Engineer: The target is a sensor of an ECF-type sigma factor from Chitinophagaceae, possibly just one domain: MKRILPFVILFTLSFAYSTQAQRSQSEKIEALKIAFLTERLQLTSSEAQQFWPVYQSYQNEVKGLRVDRKDGDILENEEKLLAIKKKYRPSFEKVIGADKTSRLYQAEKDFRTVLIKRLRNQRKN

The starting design is a 65-residue minibinder: SEEQMFQLLAFMKFLLEIIKVDGEDIEDPEELRKDFEEIVEEAREAGMPEELLEEIERQIEEVFN

The two are predicted to dock like this:
């Protein structure tokens, strides 16, 4: 009985740590995206604080479009995505300026490229 | 290690969500799809839970179809 208690405590602590790390993995990756885009766009602290709520709203609309997508109409989906981008462009420009807004979409592509490289490198090990 | 495989699968799930949400150009999508499918098979051979792998396979289909 007493010899099992230290093992049970160690196991439950290890399990809790592993579970929390796994559940928070998407939060850590989201934090990485925030840090990446902030650095890549050279956002000041003030710009970053104003940018991220707008970016989250934009991402939620794009995600909503993908969830509601009917298959087979590529042109309609592209038109809806462009409409969302045009809708949010003034909001982004207001908080980070036109120059940084024009670089946003390339910065998103750069982030995907970094993640794909990391995936491939982690797989090889 | 089993932990490394869980980390790899977590990365892959997040990457699939980013691609799904962004929806723009994927450079060489057939090669990327092949990479994802191979990782799933490696995870299956390593004994990862089948329910997790099937969910990831559904996400791959959503992104590439």
């Amino acid at each position: 009985m007493k010899r099992i208690l230290p093992f049970v405590i160690l196991f439950t602590l290890s399990f809790a740590y592993s579970t929390q790390a796994q559940r928070s993995q998407s939060e850590k990756i989201e934090a990485l995206k925030i840090a990446f885009l902030t650095e890549r766009l050279q956002l000041t602290s003030s710009e970053a604080q104003q940018f991220w709520p707008v970016y989250q709203s934009y991402q939620n609309e794009v995600k909503g479009l993908r969830v509601d997508r009917k298959d087979g109409d590529i042109l309609e989906n592209e038109e809806k995505l462009l409409a969302i981008k045009k809708k949010y462009r003034p909001s982004f420009e207001k908080v980070i300026g036109a120059d940084k807004t024009s670089r946003l979409y390339q910065a998103e592509k750069d982030f995907r490229t970094v993640l794909i490289k990391r995936l491939r490198n982690q797989r090889k090990n | 290690s089993e932990e490394q495989m869980f980390q790899l699968l977590a990365f892959m799930k997040f990457l699939l969500e980013i691609i799904k949400v962004d929806g723009e150009d994927i450079e060489d999508p057939e090669e990327l799809r092949k990479d994802f499918e191979e990782i799933v098979e490696e995870a299956r051979e390593a004994g990862m839970p089948e329910e997790l792998l099937e969910e990831i396979e559904r996400q791959i289909e959503e992104v590439f179809n």

What is the site like?

Analyst: It is helical and rich in arginine and lysine. The binder's first two helices cover target Leu115, Ile116 and Leu119, with acidic side chains meeting target Arg112, Arg120 and Arg123. All structures and binding changes here are computed predictions, not measurements.

Engineer: Does a mutant with K20Y, D22Y and E42Y weaken or strengthen the grip?

Analyst: It is predicted to weaken it greatly. Binder Asp22 and Glu42 form salt bridges with target Arg112 and Arg123, while Lys20 grazes target Arg66. With three tyrosines, no reliable pose emerges, so the cause stays unclear.

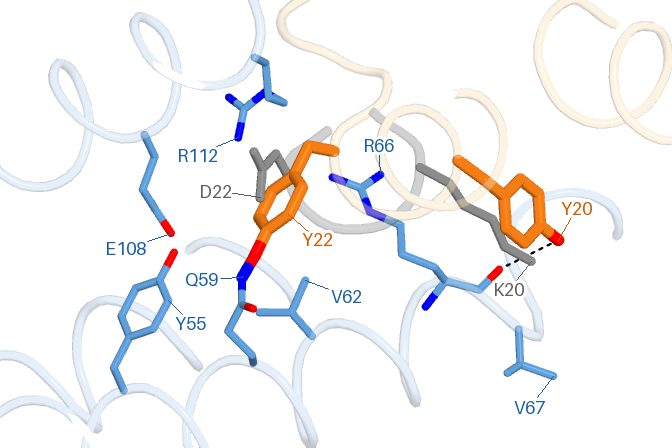
D22Y and K20Y near target Arg66, Glu108 and Arg112, with old side chains gray, new ones orange and target residues blue. These views use one predicted model apiece and draw its polar contacts as dashes; the discussion ignores those that don't recur across predictions.

Engineer: If the baseline acquires Q7F and F36M, where does binding move?

Analyst: Probably nowhere. In helix 1, binder Phe7 packs against target Gln25 and Ile29, while in helix 2, Met36 takes over the phenylalanine's contact with target Leu119. The pose shifts, and gains may offset losses elsewhere.

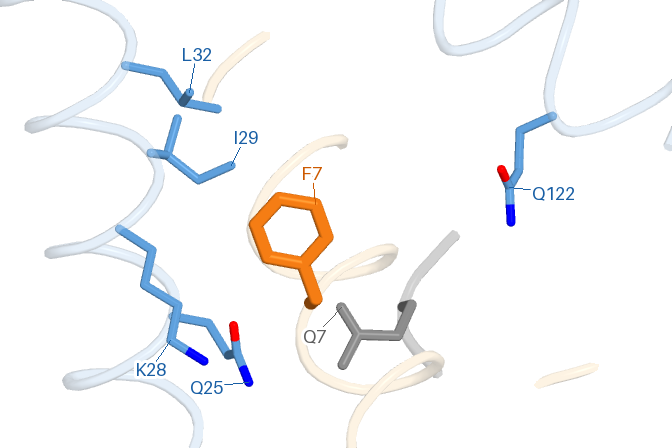
Q7F with target Gln25, Ile29 and Gln122.

Engineer: Estimate the effect of Q7E with D35E.

Analyst: They likely maintain binding. Binder residue 7 still only brushes target Gln122. The longer Glu35 keeps the salt bridge to target Arg120 but loses the one to Arg123, apparently at little cost.

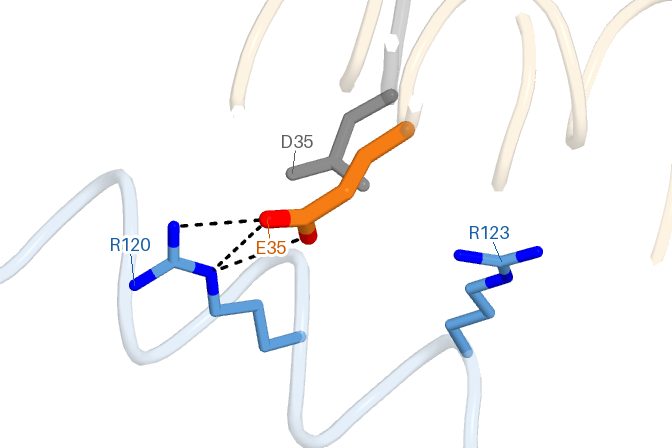
D35E with target Arg120 and Arg123.

Engineer: Do V21E, D22E and E24R loosen or tighten the grip?

Analyst: Neither, in the prediction. Binder Glu21 lies against target Lys63, as the valine does, and Glu22 bridges target Lys33 as well as Arg112. In the loop, however, Arg24 gives up a salt bridge to target Lys85, perhaps cancelling that gain.

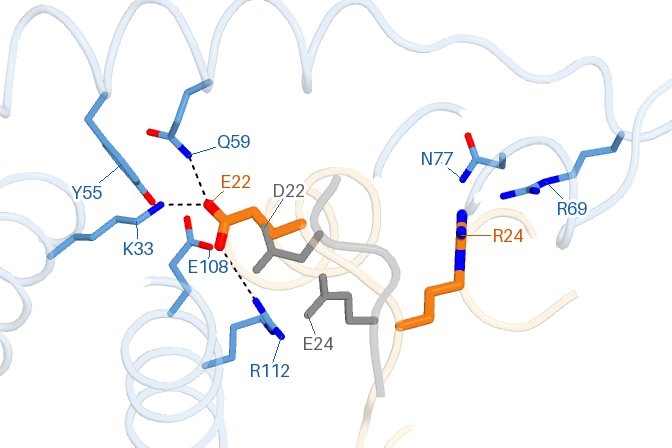
D22E and E24R with target Lys33, Asn77 and Arg112.

Engineer: Which way would D22W and G23T send binding?

Analyst: Downward, most likely. Binder Trp22 touches target Arg112 but cannot pair with its charge. Thr23 meets target Val62, losing the glycine's backbone hydrogen bond to Arg66. The added bulk may suit this helix end and loop poorly.

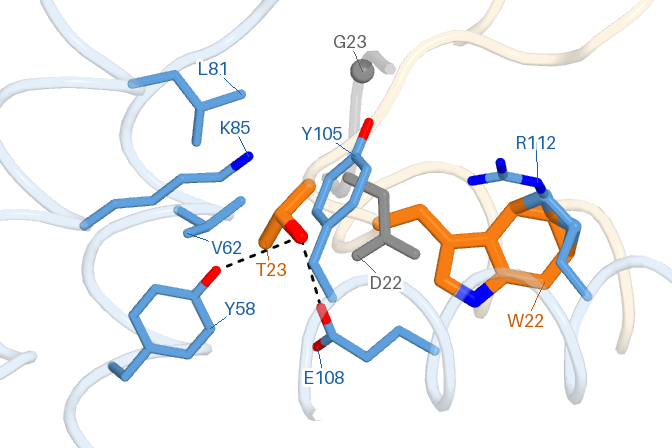
D22W and G23T with target Val62, Glu108 and Arg112.

Engineer: What is your estimate for F14N with E27D?

Analyst: They likely improve binding greatly, and this mutant becomes the baseline. Binder Phe14 rests on target Ile29. Asn14 keeps that contact, adds Ser26 and hydrogen-bonds to the backbone of target Gln22, so a small amide seems to suit this partly polar patch. Loop residue 27 has no steady contact either way, though neither swap is tested alone.

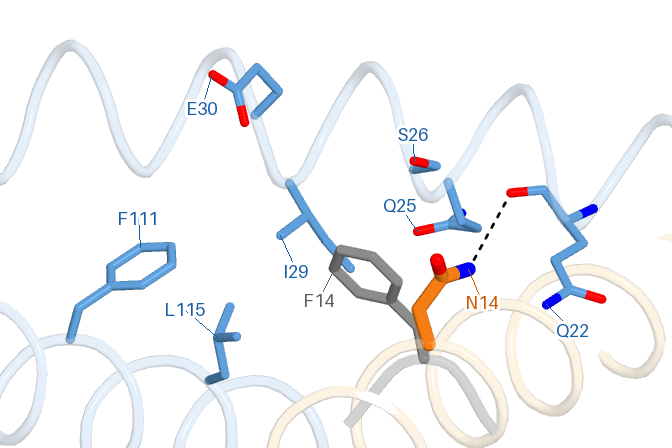
F14N with target Gln22, Ser26 and Ile29.

Engineer: Is the grip weaker or stronger with A10T and K20N?

Analyst: The predicted grip is essentially unchanged. Binder residue 10 trades target Ala21 for Gln22 while staying against Gln25. Asn20 drops the lysine's hydrogen bond to the backbone of target Val67, which suggests that bond is dispensable.

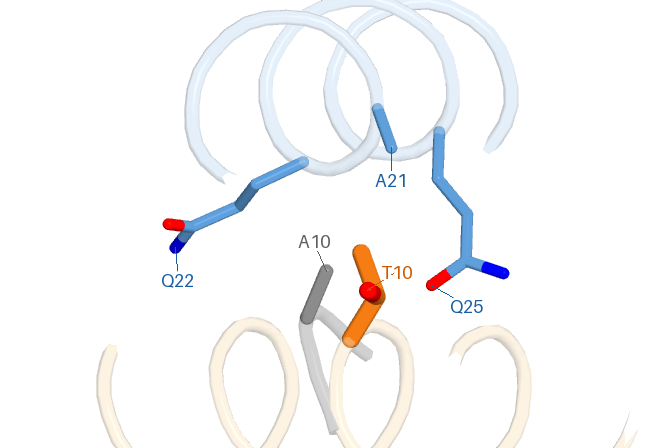
A10T with target Ala21, Gln22 and Gln25.

Engineer: Suppose the baseline takes Q7V and E38Q. Where does binding go?

Analyst: Most likely down. Binder Gln7 now hydrogen-bonds to target Gln25, which valine's side chain cannot do. In helix 2, Gln38 replaces a salt bridge to target Arg123 with a hydrogen bond. Either loss could matter.

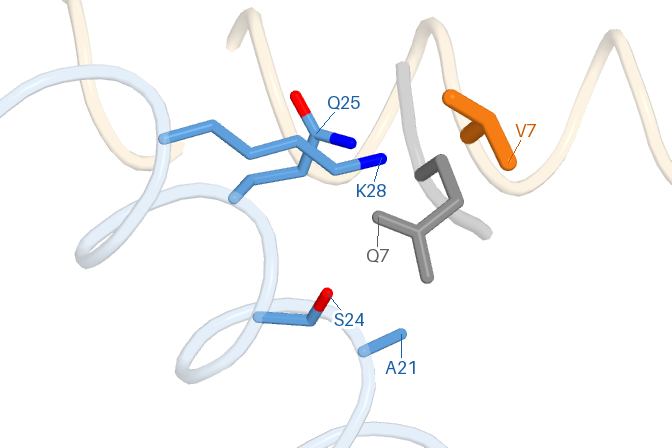
Q7V with target Ala21 and Gln25.

Engineer: Estimate what Q7E, K20Y and E62M do.

Analyst: They likely maintain binding. Binder Glu7 preserves the hydrogen bond to target Gln25, and Tyr20 leaves the target's Val67 backbone to lie against Arg66. In helix 3, Met62 removes a like-charge approach to target Asp68 but finds no steady partner.

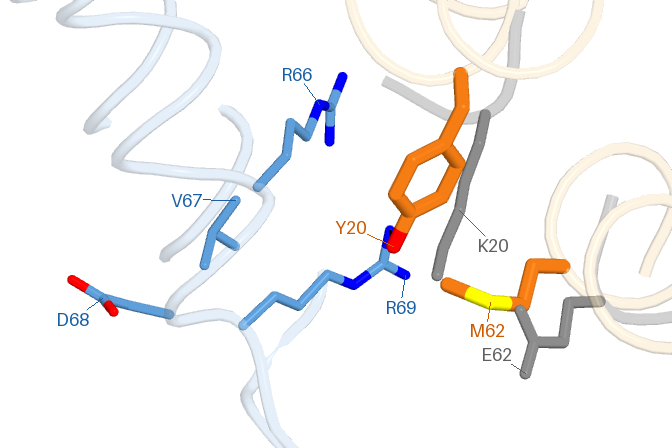
K20Y and E62M with target Arg66, Val67 and Asp68.

Engineer: Do I19D and E62W weaken or strengthen the hold?

Analyst: They weaken it sharply in the model. Binder residue 19 goes from skimming target Arg112 to touching Arg66, and Trp62 lies on target Arg69. Binder Asp22 loses its bonds to Arg112. Replacing a hydrophobic residue with a charge may unsettle helix 1, but the tryptophan could also be responsible.

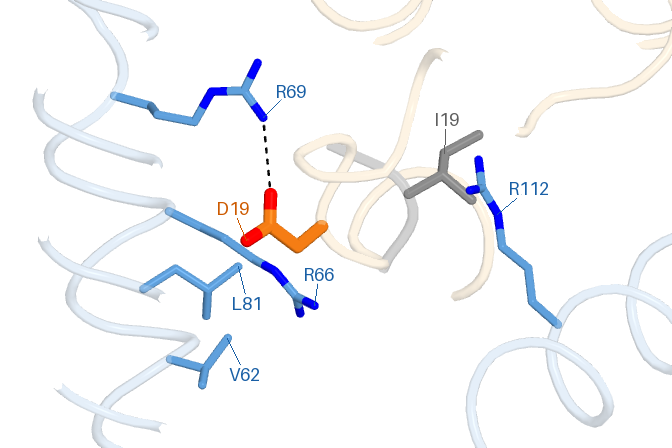
I19D with target Arg66, Arg69 and Arg112.

Engineer: In which direction would A10F and D35E move binding?

Analyst: Probably downward. Binder Phe10 adds target Ser18 and Gln22 to the alanine's contacts, while Glu35 again loses target Arg123. Since D35E is tolerated in an earlier mutant, I suspect the ring crowds this spot.

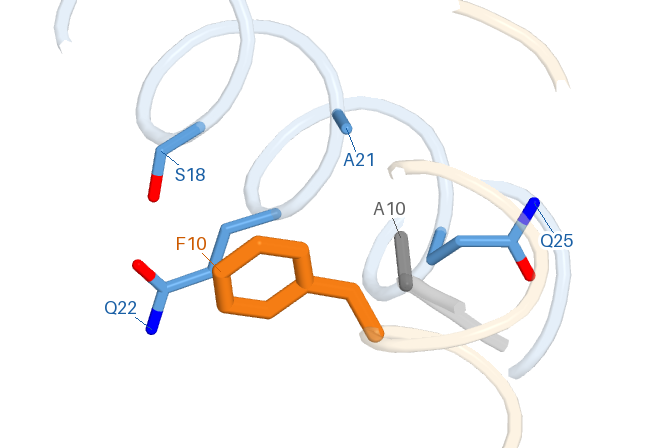
A10F with target Ser18, Ala21, Gln22 and Gln25.

Engineer: How would you estimate Q4K, K20I and D22E?

Analyst: They likely improve binding, and all carry forward. Binder Ile20 trades the hydrogen bond to target Val67 for packing on Arg66. Glu22, longer than aspartate, bridges both target Lys33 and Arg112, though it remains near Glu108. Lys4 only grazes target Asn125. The credit cannot be divided, and D22E also appears in an earlier mutant with no net gain.

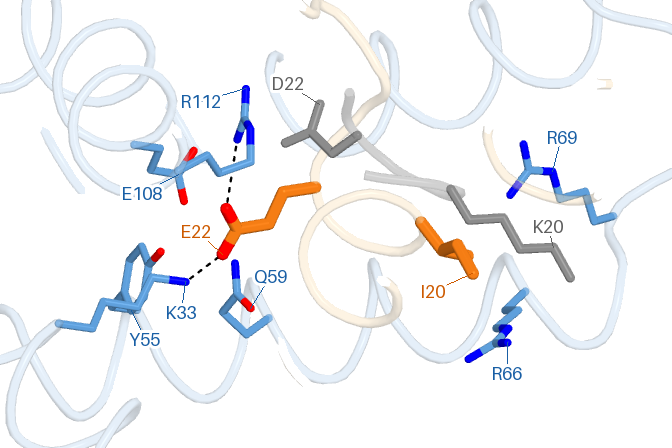
D22E and K20I with target Lys33, Arg66 and Arg112.

Engineer: Does the grip slacken or firm up with L15M, D25P and Q59S?

Analyst: It is expected to slacken. Binder Met15 adds target Leu119 to Leu115 and Ile116, but loop residue Pro25 forfeits the salt bridge to target Lys109, gaining a backbone hydrogen bond to Arg112. Residue 59 has no steady contact either way. Binder Asn14 also loses its hydrogen bond, so polar losses may outweigh the extra packing.

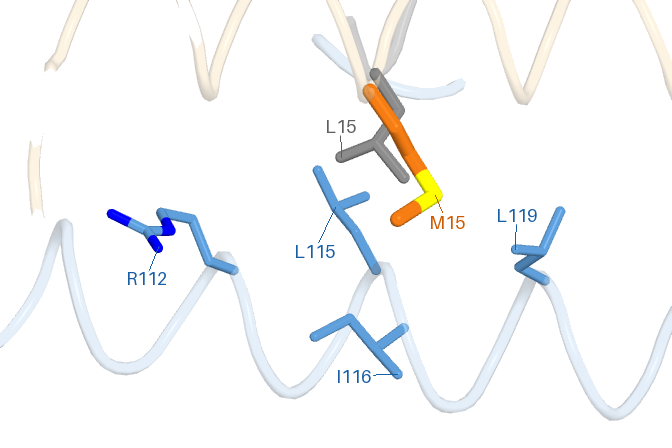
L15M with target Leu115, Ile116 and Leu119.

Engineer: If the baseline gains V21D and E24R, where does binding head?

Analyst: Upward, most likely, and both are kept. Binder Asp21 retains the valine's contacts with target Val62 and Lys63 and adds a salt bridge to Arg66. Residue 24 switches its salt bridge from target Arg69 to Glu78. Both charges find partners, unlike in the earlier mutant with Glu21 and Arg24, which may explain the difference.

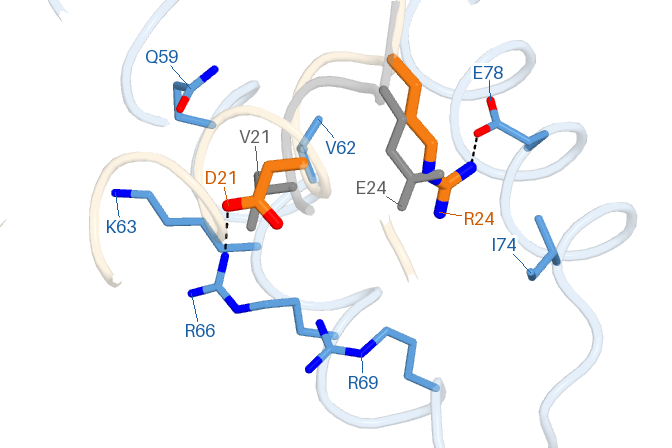
V21D and E24R with target Arg66, Arg69 and Glu78.

Engineer: Give me an estimate for F6Y, L8K and L52Q.

Analyst: They likely maintain binding. Binder Tyr6 and Gln52 turn packing contacts into hydrogen bonds with target Ser14 and Ser18, respectively. Lys8 loses most of the leucine's contact with target Gln122 and Arg123, possibly offsetting them.

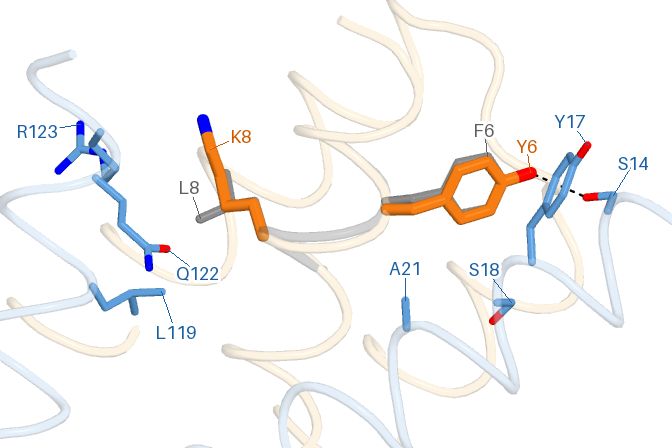
F6Y and L8K with target Ser14, Ser18, Gln122 and Arg123.

Engineer: Do F6P, E22L and E42S weaken or strengthen the grip?

Analyst: Neither, by the prediction. Binder Pro6 loses the ring's packing on target Ser14, Tyr17 and Ser18, and Ser42 loses target Arg123. Leu22 gives up its salt bridges but packs on target Glu108 without repulsion. That relief and new packing by binder Leu15, Ile18 and Ile19 may compensate, though the contacts don't fully explain it.

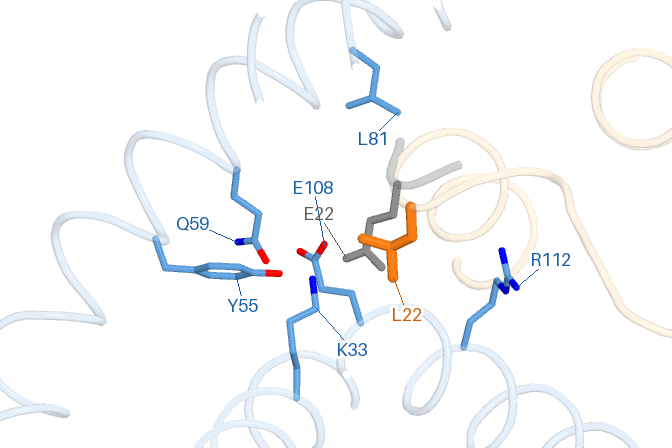
E22L with target Lys33, Glu108 and Arg112.

Engineer: Which design comes out best?

Analyst: The one carrying Q4K, F14N, K20I, V21D, D22E, E24R and E27D, predicted to bind far better than the start: SEEKMFQLLAFMKNLLEIIIDEGRDIDDPEELRKDFEEIVEEAREAGMPEELLEEIERQIEEVFN

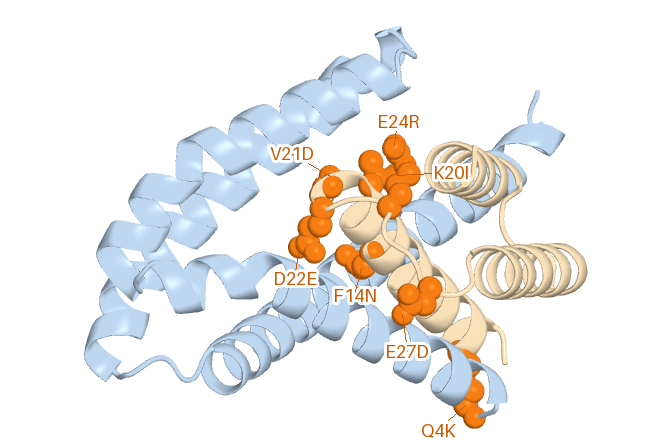
The final complex, with the target pale blue, the binder pale orange and changed side chains as orange spheres.

Engineer: So what does this target want from a binder?

Analyst: The predictions favor hydrophobic binder residues at 11, 15, 32, 36 and 39, covering target Leu115, Ile116 and Leu119, with a small amide at 14 to meet the target's Gln22 backbone. Around these, they favor matched charges: binder Asp21 for Arg66, Asp25 for Lys109, Asp35 and Glu38 for Arg120 and Arg123, and Arg24 for Glu78. Binder Glu22 pairs with Lys33 and Arg112, though leucine is tolerated there, and position 20 accepts varied side chains.

They disfavor mutants with large aromatics at binder positions 10 or 22, aspartate at 19, proline at 25, or valine at 7 alongside a neutral 38. Those swaps all come in combinations, so individual blame remains an inference.